Gripping a surface rich in glycine and proline is an awkward chemical problem: these residues offer no polar side chains, so a binder must work with backbone groups and close nonpolar contact. The site on this target, a GNAT family acetyltransferase from Actinomycetes, combined such loops with aromatic side chains and charges of both signs.

The target sequence was: MISYSTDLSDLTEADLAGFFVGWPKPPTPAQHLAVLRGSYRVVIARSDGEVAGFVNMISDGVLTAFIPWLEVRPSFQGQGVGTELMRRIVAEAGHMYSIDLACDDELRPFYERLGMIAFTGMGLRNRDAIQTRSRCLRGPGSAGAGRR

The starting design, a 65-residue minibinder, was: GDEEKKKRAKELLAIIVKLAEQIEEEDDPEELKRLEKEYLEAKKEFQKVMVSLADHGGFQRDVLQ

Modelled complex:
């Protein structure tokens, strides 16, 4: 039995361990929790207390929203959890002018089935942001010492 | 049917997990290119299987680039 909630009050890093399965460089549970808590809206799927999946949304709260992440734990995949997460998060912003996201091409049919349309997007990646919580801080006189 | 697709999805995810681990351990640029190609092909197939089940298994965006 899978339940859905927008309440993050009791969510912990331990609850989020083991997501992003198959990512070579996944966010840490601490980064994951911080992203969810900084989001405009989140929907969490739970089964018997275990977090089964999540989707998050960033937004101005007025006209525009963006959905950066949707993940479902492997043991819960293929049961319609991802579809239900999307239906619920879209409903959280049904009054807004736009709800956008970016996805790999193989996922287009999933989103088109939900009524979304494809358009050209642009992205910029800082891959080092995922690997570390602390930044390599450099004063003006430290040029050339940026080792990773 | 659906049970065959779910089985295939689990097999592909296991392959993806193993390849991701190998990618993190590999220092040889040529071997890394080979591993990344295999990873991306397995991930594409996994996504197609999940979409055919009318569901979403993650990997929202390309995670290698």
């Amino acid at each position: 039995m899978i339940s859905y909630s927008t309440d993050l009050s009791d969510l912990t890093e331990a609850d989020l361990a083991g997501f992003f399965v198959g990512w070579p460089k996944p966010p840490t549970p601490a980064q994951h929790l911080a992203v969810l808590r900084g989001s405009y809206r989140v929907v969490i799927a739970r089964s018997d207390g275990e977090v089964a999946g999540f989707v998050n949304m960033i937004s101005d709260g007025v006209l525009t929203a963006f959905i950066p992440w949707l993940e479902v734990r492997p043991s819960f995949q293929g049961q319609g959890v991802g579809t239900e997460l999307m239906r619920r998060i879209v409903a959280e912003a049904g009054h807004m002018y736009s709800i956008d996201l970016a996805c790999d091409d193989e996922l287009r049919p999933f989103y088109e089935r939900l009524g979304m349309i494809a358009f050209t997007g642009m992205g910029l990646r800082n891959r080092d942001a995922i690997q570390t919580r602390s930044r390599c801080l450099r004063g003006p006189g430290s040029a050339g010492a940026g080792r990773r | 049917g659906d049970e065959e697709k779910k089985k295939r999805a689990k097999e592909l995810l296991a392959i993806i997990v193993k390849l991701a681990e190998q990618i993190e351990e590999e220092d040889d640029p040529e071997e890394l290119k080979r591993l990344e190609k295999e990873y991306l092909e397995a991930k594409k197939e996994f996504q197609k299987v999940m979409v055919s089940l009318a569901d979403h298994g993650g990997f929202q965006r390309d995670v290698l680039q």

All structures and binding outcomes here were computational estimates, and none was measured.

The binder had two helices followed by a tail that ran through the site. Each round mutated the parent sequence, meaning the best design so far, and was compared with it. Mutated residues always belong to the binder, and the residues they contact belong to the target.

Round 1 changed Glu24 to Asp, Ala54 to Val and Arg61 to Met. Glu24 had rested against the target's Pro24 and Lys25, the backbone of Ala54 had hydrogen-bonded to Thr83, and Arg61 had touched Ala102 near the like-charged Arg125. Predicted affinity decreased sharply, and the parent sequence stayed. The variant could not be placed reliably on the target, leaving the cause unresolved.

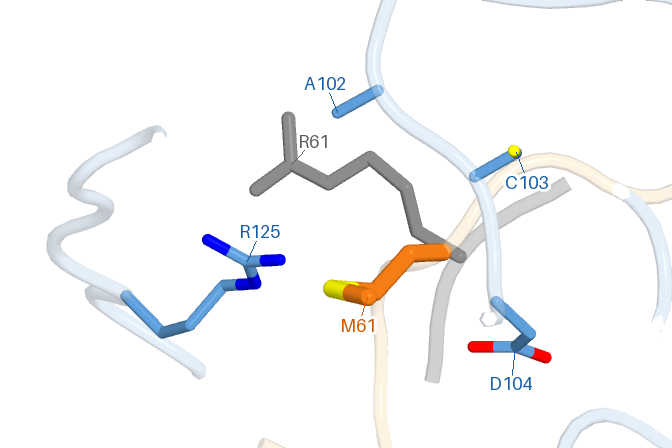
Arg61 to Met near Ala102, Asp104 and Arg125, with the old side chain gray, the new one orange and target residues blue. In every panel, a dashed line is a polar contact in that particular model; some don't hold up in repeat predictions, and the text doesn't count them.

Round 2 changed Ala20 to Leu and Ala54 to Ile. Ala20, in the first helix, had lain against Gly22 and Pro24, while Ala54 held its bond to Thr83. The variant ranked far worse and was dropped. No dependable binding arrangement emerged; either larger side chain may have crowded a close approach.

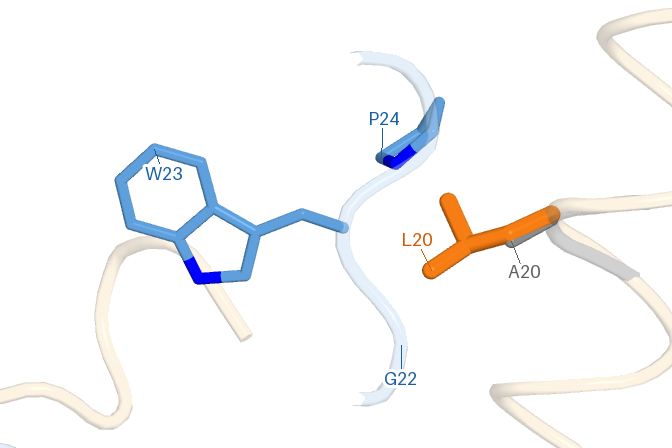
Ala20 to Leu beside target Gly22, Trp23 and Pro24, with the variant laid onto the earlier pose.

In round 3, Leu13, which met Val21 and Pro74, became Phe, and Arg61, beside Ala102 and Arg125, became Val. Predicted affinity was lower, so neither was kept. Phe13 retained the same partners, Val61 only grazed its neighbors, and the binder's Glu24 lost Pro24 and Lys25, although contacts formed elsewhere. Removing a possible charge repulsion evidently did not compensate for the other changes.

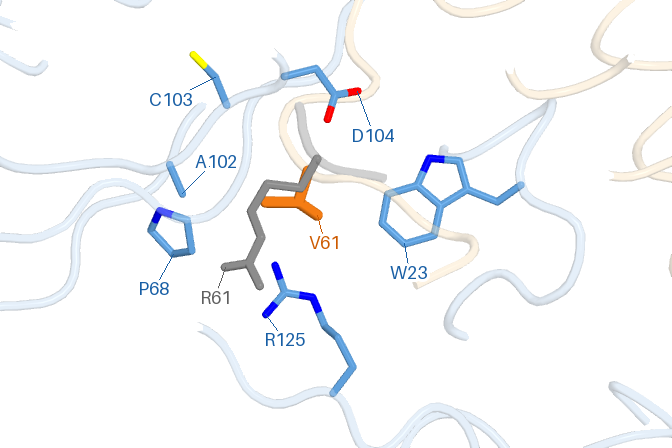
Arg61 to Val among target Trp23, Pro68, Ala102 and Arg125.

Round 4 changed only Gln47 to Leu, where the second helix lay against Glu106 and Leu107. The modelled interaction got stronger, and this became the parent sequence. Leu47 kept both partners. A hydrocarbon side chain probably suited Leu107 and the nonpolar stem of Glu106 better than an amide, which is costly to strip of water.

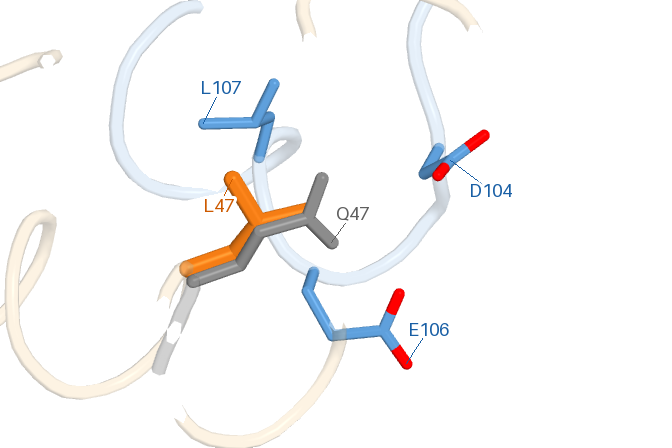
Gln47 to Leu beside target Asp104, Glu106 and Leu107.

Round 5 changed Leu64 to Trp near the tail's end, where the leucine had been brushing Pro24 and Arg127. Predicted affinity was essentially unchanged, and Leu64 remained. The tryptophan settled against Pro24, as aromatic rings often do with proline, but the binder's Asp62 came close to the like-charged Asp104, possibly offsetting any benefit.

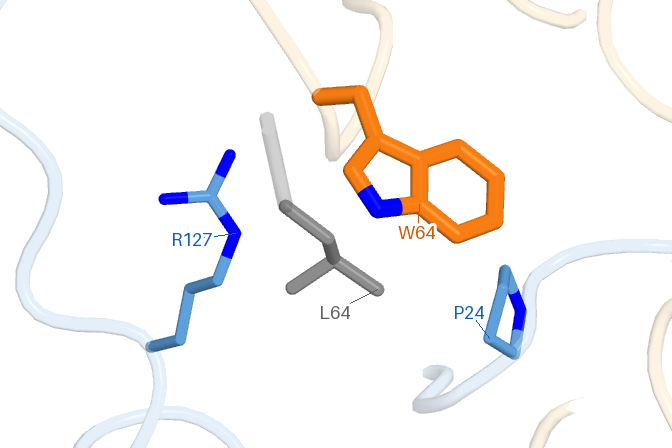
Leu64 to Trp near target Pro24 and Arg127, with the old binder laid onto the new pose.

Round 6 paired Lys6 to Arg, in the first helix against Gly78, with Val63 to Pro, in the tail against Trp23. Predicted affinity increased, and both entered the parent sequence. Arg6 added a hydrogen bond to the Gly78 backbone, while Pro63 stayed against Trp23. The new bond could have helped, as could proline's stiffening of the tail, but their contributions were not separated.

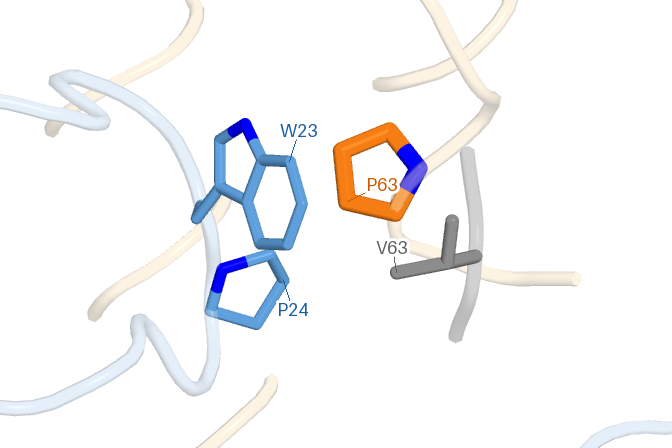
Val63 to Pro beside target Trp23 and Pro24, with the old binder laid onto the new pose.

Round 7 changed Val51 to Thr, Arg61 to Phe and Leu64 to Glu. Val51 had contacted Leu107 and Pro109, with a backbone bond to Arg113; Arg61 lay by Ala102 and Arg125, and Leu64 by Pro24. The modelled interaction became much weaker, and the variant was discarded. Thr51 bonded to the Glu106 backbone but left Leu107, Phe61 merely skimmed Asp104, and Glu64 traded Pro24 for a salt bridge with Arg127. The binder's Ala54 and Asp55 also lost their bonds to Thr83. The new polar pairs apparently could not repay these losses.

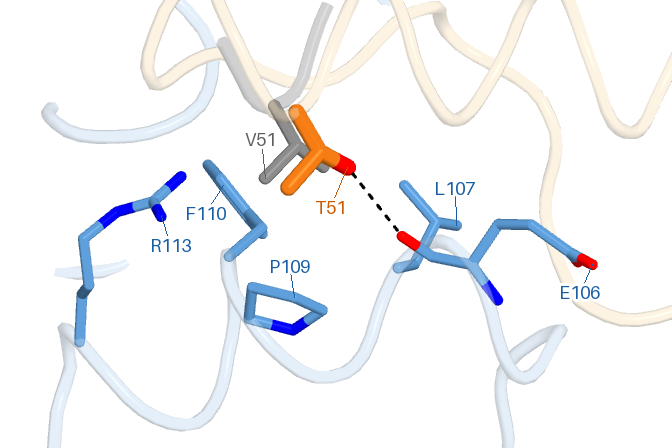
Val51 to Thr among target Glu106, Leu107, Pro109 and Arg113.

Round 8 changed Met50, which lay against Gln77, to Tyr, and Gln60 to Ile. Gln60 had touched Trp69 and hydrogen-bonded to Tyr111 and the Ala102 backbone. Predicted affinity was far lower, and the parent sequence stood. Tyr50 still met Gln77, but Ile60 retained only Trp69. Isoleucine's side chain cannot form hydrogen bonds, making their loss a plausible, though unisolated, cause.

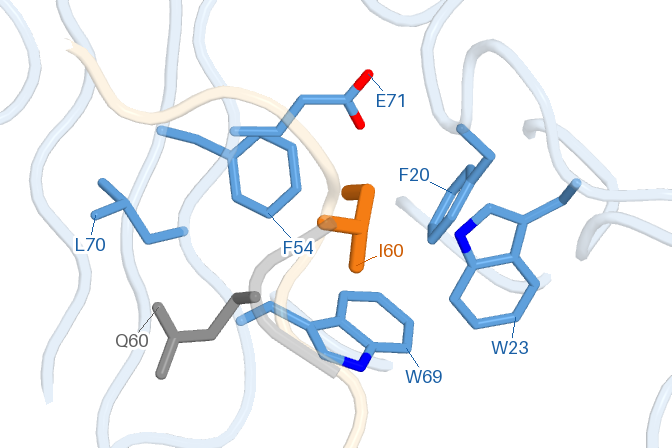
Gln60 to Ile near target Trp23, Trp69 and Leu70, with the old binder laid onto the new pose.

Round 9 changed Glu24 to His, Leu40 to Gln and Phe46 to Asn. Glu24 had touched the target's Pro24; in the second helix, Leu40 had no lasting partner and Phe46 grazed Gln77. The variant ranked better and became the parent sequence. His24 hydrogen-bonded to the Pro24 backbone and met Arg133, while Gln40 and Asn46 made no persistent target contact. The binder's Arg61 also gained Trp23, Pro68 and Trp69. The histidine offered the most direct explanation, but the other mutations may have acted indirectly.

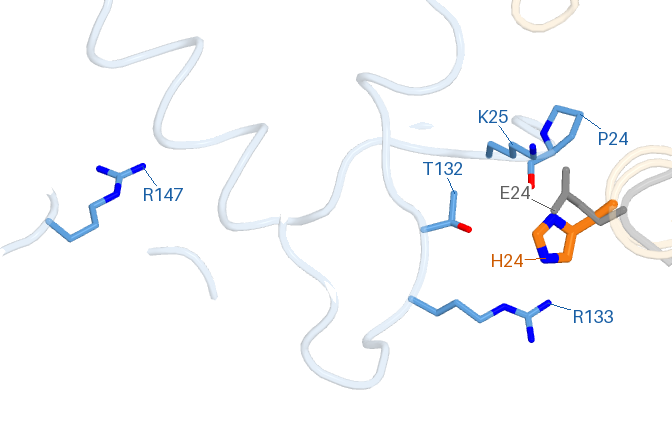
Glu24 to His near target Pro24, Lys25 and Arg133.

Round 10 changed Lys48 to Leu, Leu53 to Asn and Ala54 to Glu. Lys48 had lain against Glu106, Leu53 had brushed Gly78, and Ala54 had bonded through its backbone to Thr83. Predicted affinity fell steeply, and none was retained. Leu48 still met Glu106, without a complementary charge; Asn53 lost contact, and Glu54 only grazed Thr83 and Arg113. The binder's Asp55 also lost Thr83, suggesting a disturbance where the helix entered the tail.

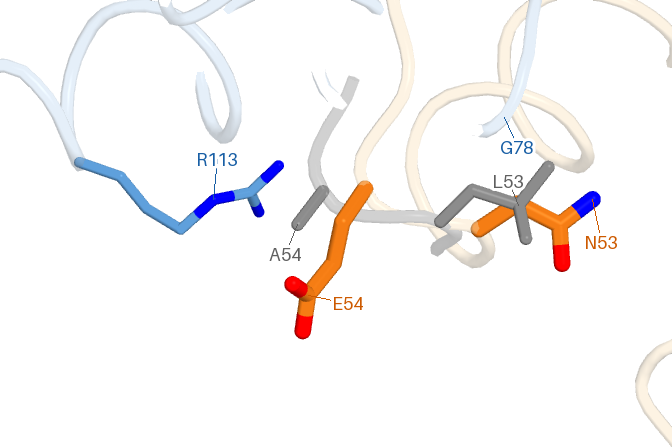
Ala54 to Glu and Leu53 to Asn near target Gly78 and Arg113.

Round 11 combined Ala54 to Ile, at the Thr83 backbone contact made by the binder, with Phe59 to Tyr, where the ring met Gly22. The result ranked much worse and was set aside. Its position on the target was too uncertain to interpret. Every larger residue tried at position 54 had accompanied a decline, which suggested limited room, though none was tested alone.

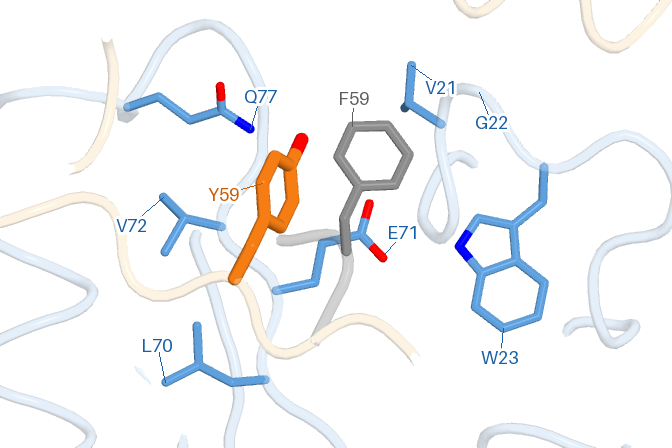
Phe59 to Tyr near target Gly22, Trp23 and Glu71, with the variant laid onto the earlier pose.

Round 12 changed Ala20 to Val, Leu53 to Lys and His56 to Phe. Ala20 had met Gly22 and Pro24, and Leu53 had skimmed Gly78. His56 had nestled among Leu70, Leu107, Phe110 and Tyr111, hydrogen-bonding to the tyrosine. Predicted affinity decreased greatly, so the parent sequence was kept. No credible complex was obtained. Phenylalanine could not have supplied histidine's hydrogen bond, but crowding at position 20 or the new charge at 53 might also have mattered.

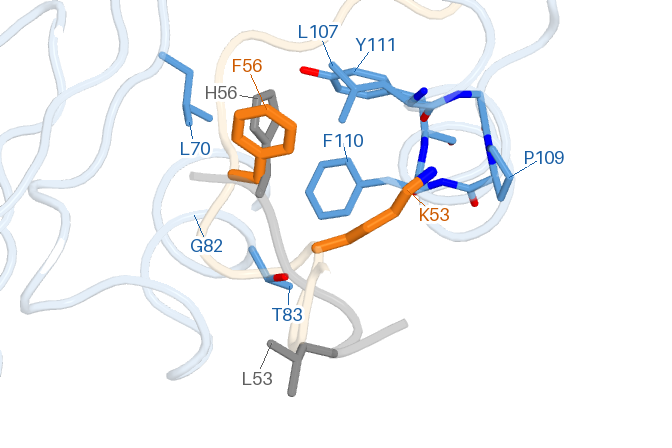
His56 to Phe and Leu53 to Lys near target Leu70, Phe110 and Tyr111, with the variant laid onto the earlier pose.

Round 13 changed Lys43 to Ala and Leu64 to Ala. The lysine had formed a salt bridge with Asp104, and the leucine had covered Pro24. The modelled interaction got far weaker, and both were rejected. The variant had no well-defined placement. Removing a charge pair and a nonpolar contact together probably took away too much support.

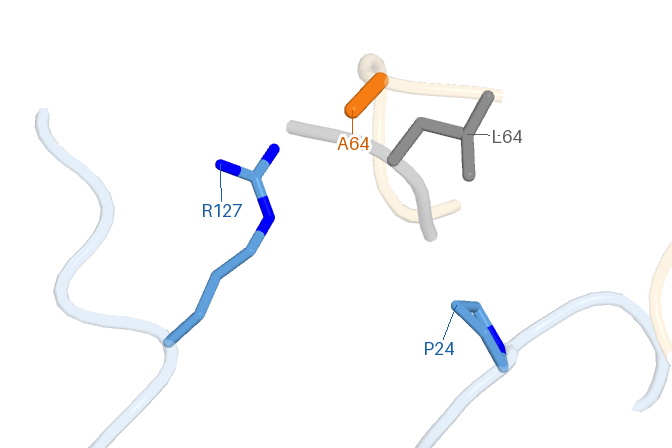
Leu64 to Ala beside target Pro24 and Arg127.

Round 14 changed Lys10 to Arg, Glu25 to Arg and Asp55 to Ser. The first two had only grazed Pro74 and Arg133, respectively, whereas Asp55 had hydrogen-bonded to the backbones of Gly78, Gln79, Gly80, Gly82 and Thr83. Predicted affinity was much lower, and the variant went no further. Neither arginine found a stable partner, and Ser55 bonded only to Gly78. A glycine-rich loop leading into a helix can cradle an anion with its backbone NH groups, so losing the carboxylate was the likeliest cause.

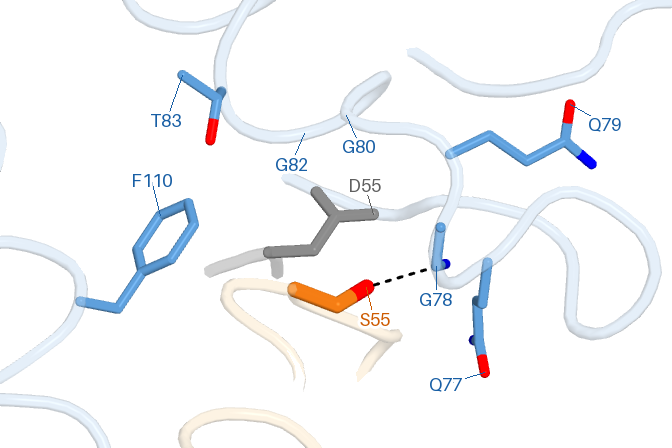
Asp55 to Ser beside target Gly78, Gln79, Gly80, Gly82 and Thr83.

Round 15 changed Leu47 to Gln, Gly57 to Pro and Gln65 to Phe. Leu47 had met Glu106 and Leu107; the Gly57 backbone had bonded to Val72 and Gln77, and that of Gln65 to Arg127. The variant ranked far worse and was not adopted. Gln47 kept its partners and bonded to Asp104, Phe65 lay against Arg125, and Pro57 touched Leu107 but lost Val72, consistent with proline's lack of a backbone NH. Undoing round 4 probably added to the cost.

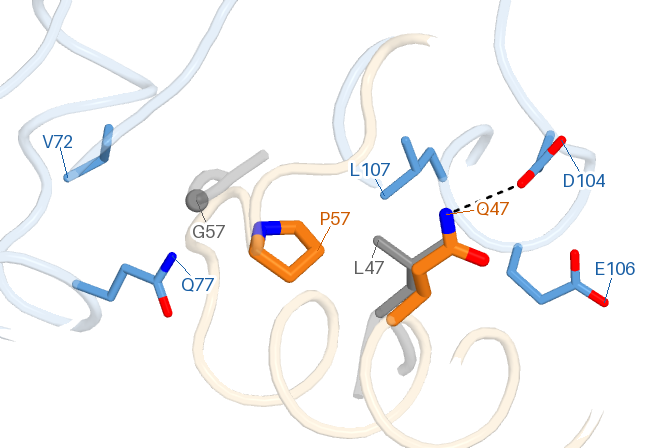
Leu47 to Gln and Gly57 to Pro near target Val72, Gln77, Asp104 and Leu107.

Round 16 changed Pro63, against Trp23, to Phe, and Gln65, bonded through its backbone to Arg127, to Phe. Predicted affinity dropped markedly, leaving the parent sequence in place. Both positions kept those contacts, yet the binder's Gln60 exchanged its contacts with Trp69, Ala102 and Tyr111 for bonds to the Ile67 and Pro68 backbones. The bulkier, proline-free tail may have shifted this residue.

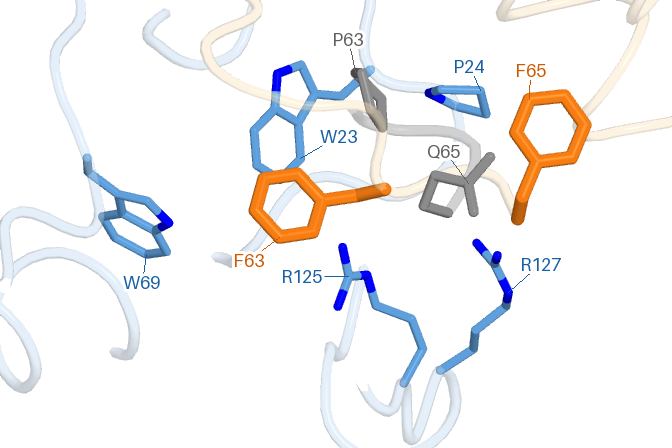
Pro63 to Phe and Gln65 to Phe near target Trp23, Arg125 and Arg127.

The best design overall came from round 9 and carried Arg6, His24, Gln40, Asn46, Leu47 and Pro63. Its predicted affinity was far higher than the starting design's, and its interface was modelled with confidence.

Its sequence was: GDEEKRKRAKELLAIIVKLAEQIHEEDDPEELKRLEKEYQEAKKENLKVMVSLADHGGFQRDPLQ

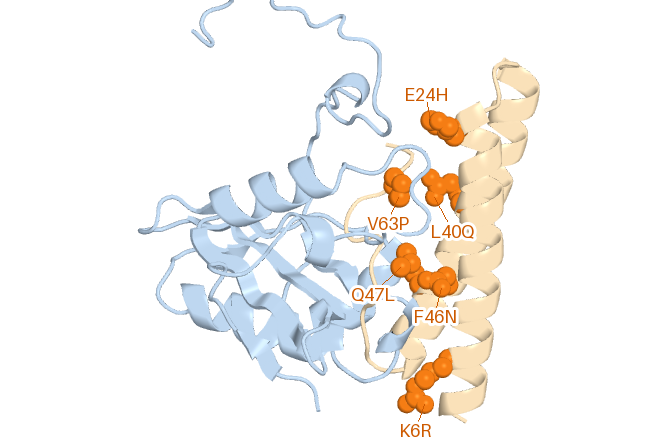
The whole final complex, with the target pale blue, the binder pale orange and side chains that differ from the start as orange spheres.

The predictions favored a tail with closely matched polar groups: a carboxylate at binder position 55 for the target's backbone from Gly78 to Thr83, a hydrogen-bonding ring at 56 beside Tyr111, glycine at 57 by Val72, and an amide at 60 for Ala102 and Tyr111. Around these, they favored nonpolar Leu47 and Val51 against the target's Leu107, Lys43 opposite Asp104, Arg61 and Pro63 against Trp23, and leucine or tryptophan at 64 against Pro24. The binder's Arg6 and His24 reached further target backbone groups.

The changes to avoid, by these predictions, were enlarging the binder's Ala20 or Ala54, removing the tail's hydrogen-bonding groups, and crowding the tail with extra phenylalanines. Only positions 47 and 64 were varied alone, so the other preferences remained inferences from contacts and grouped mutations.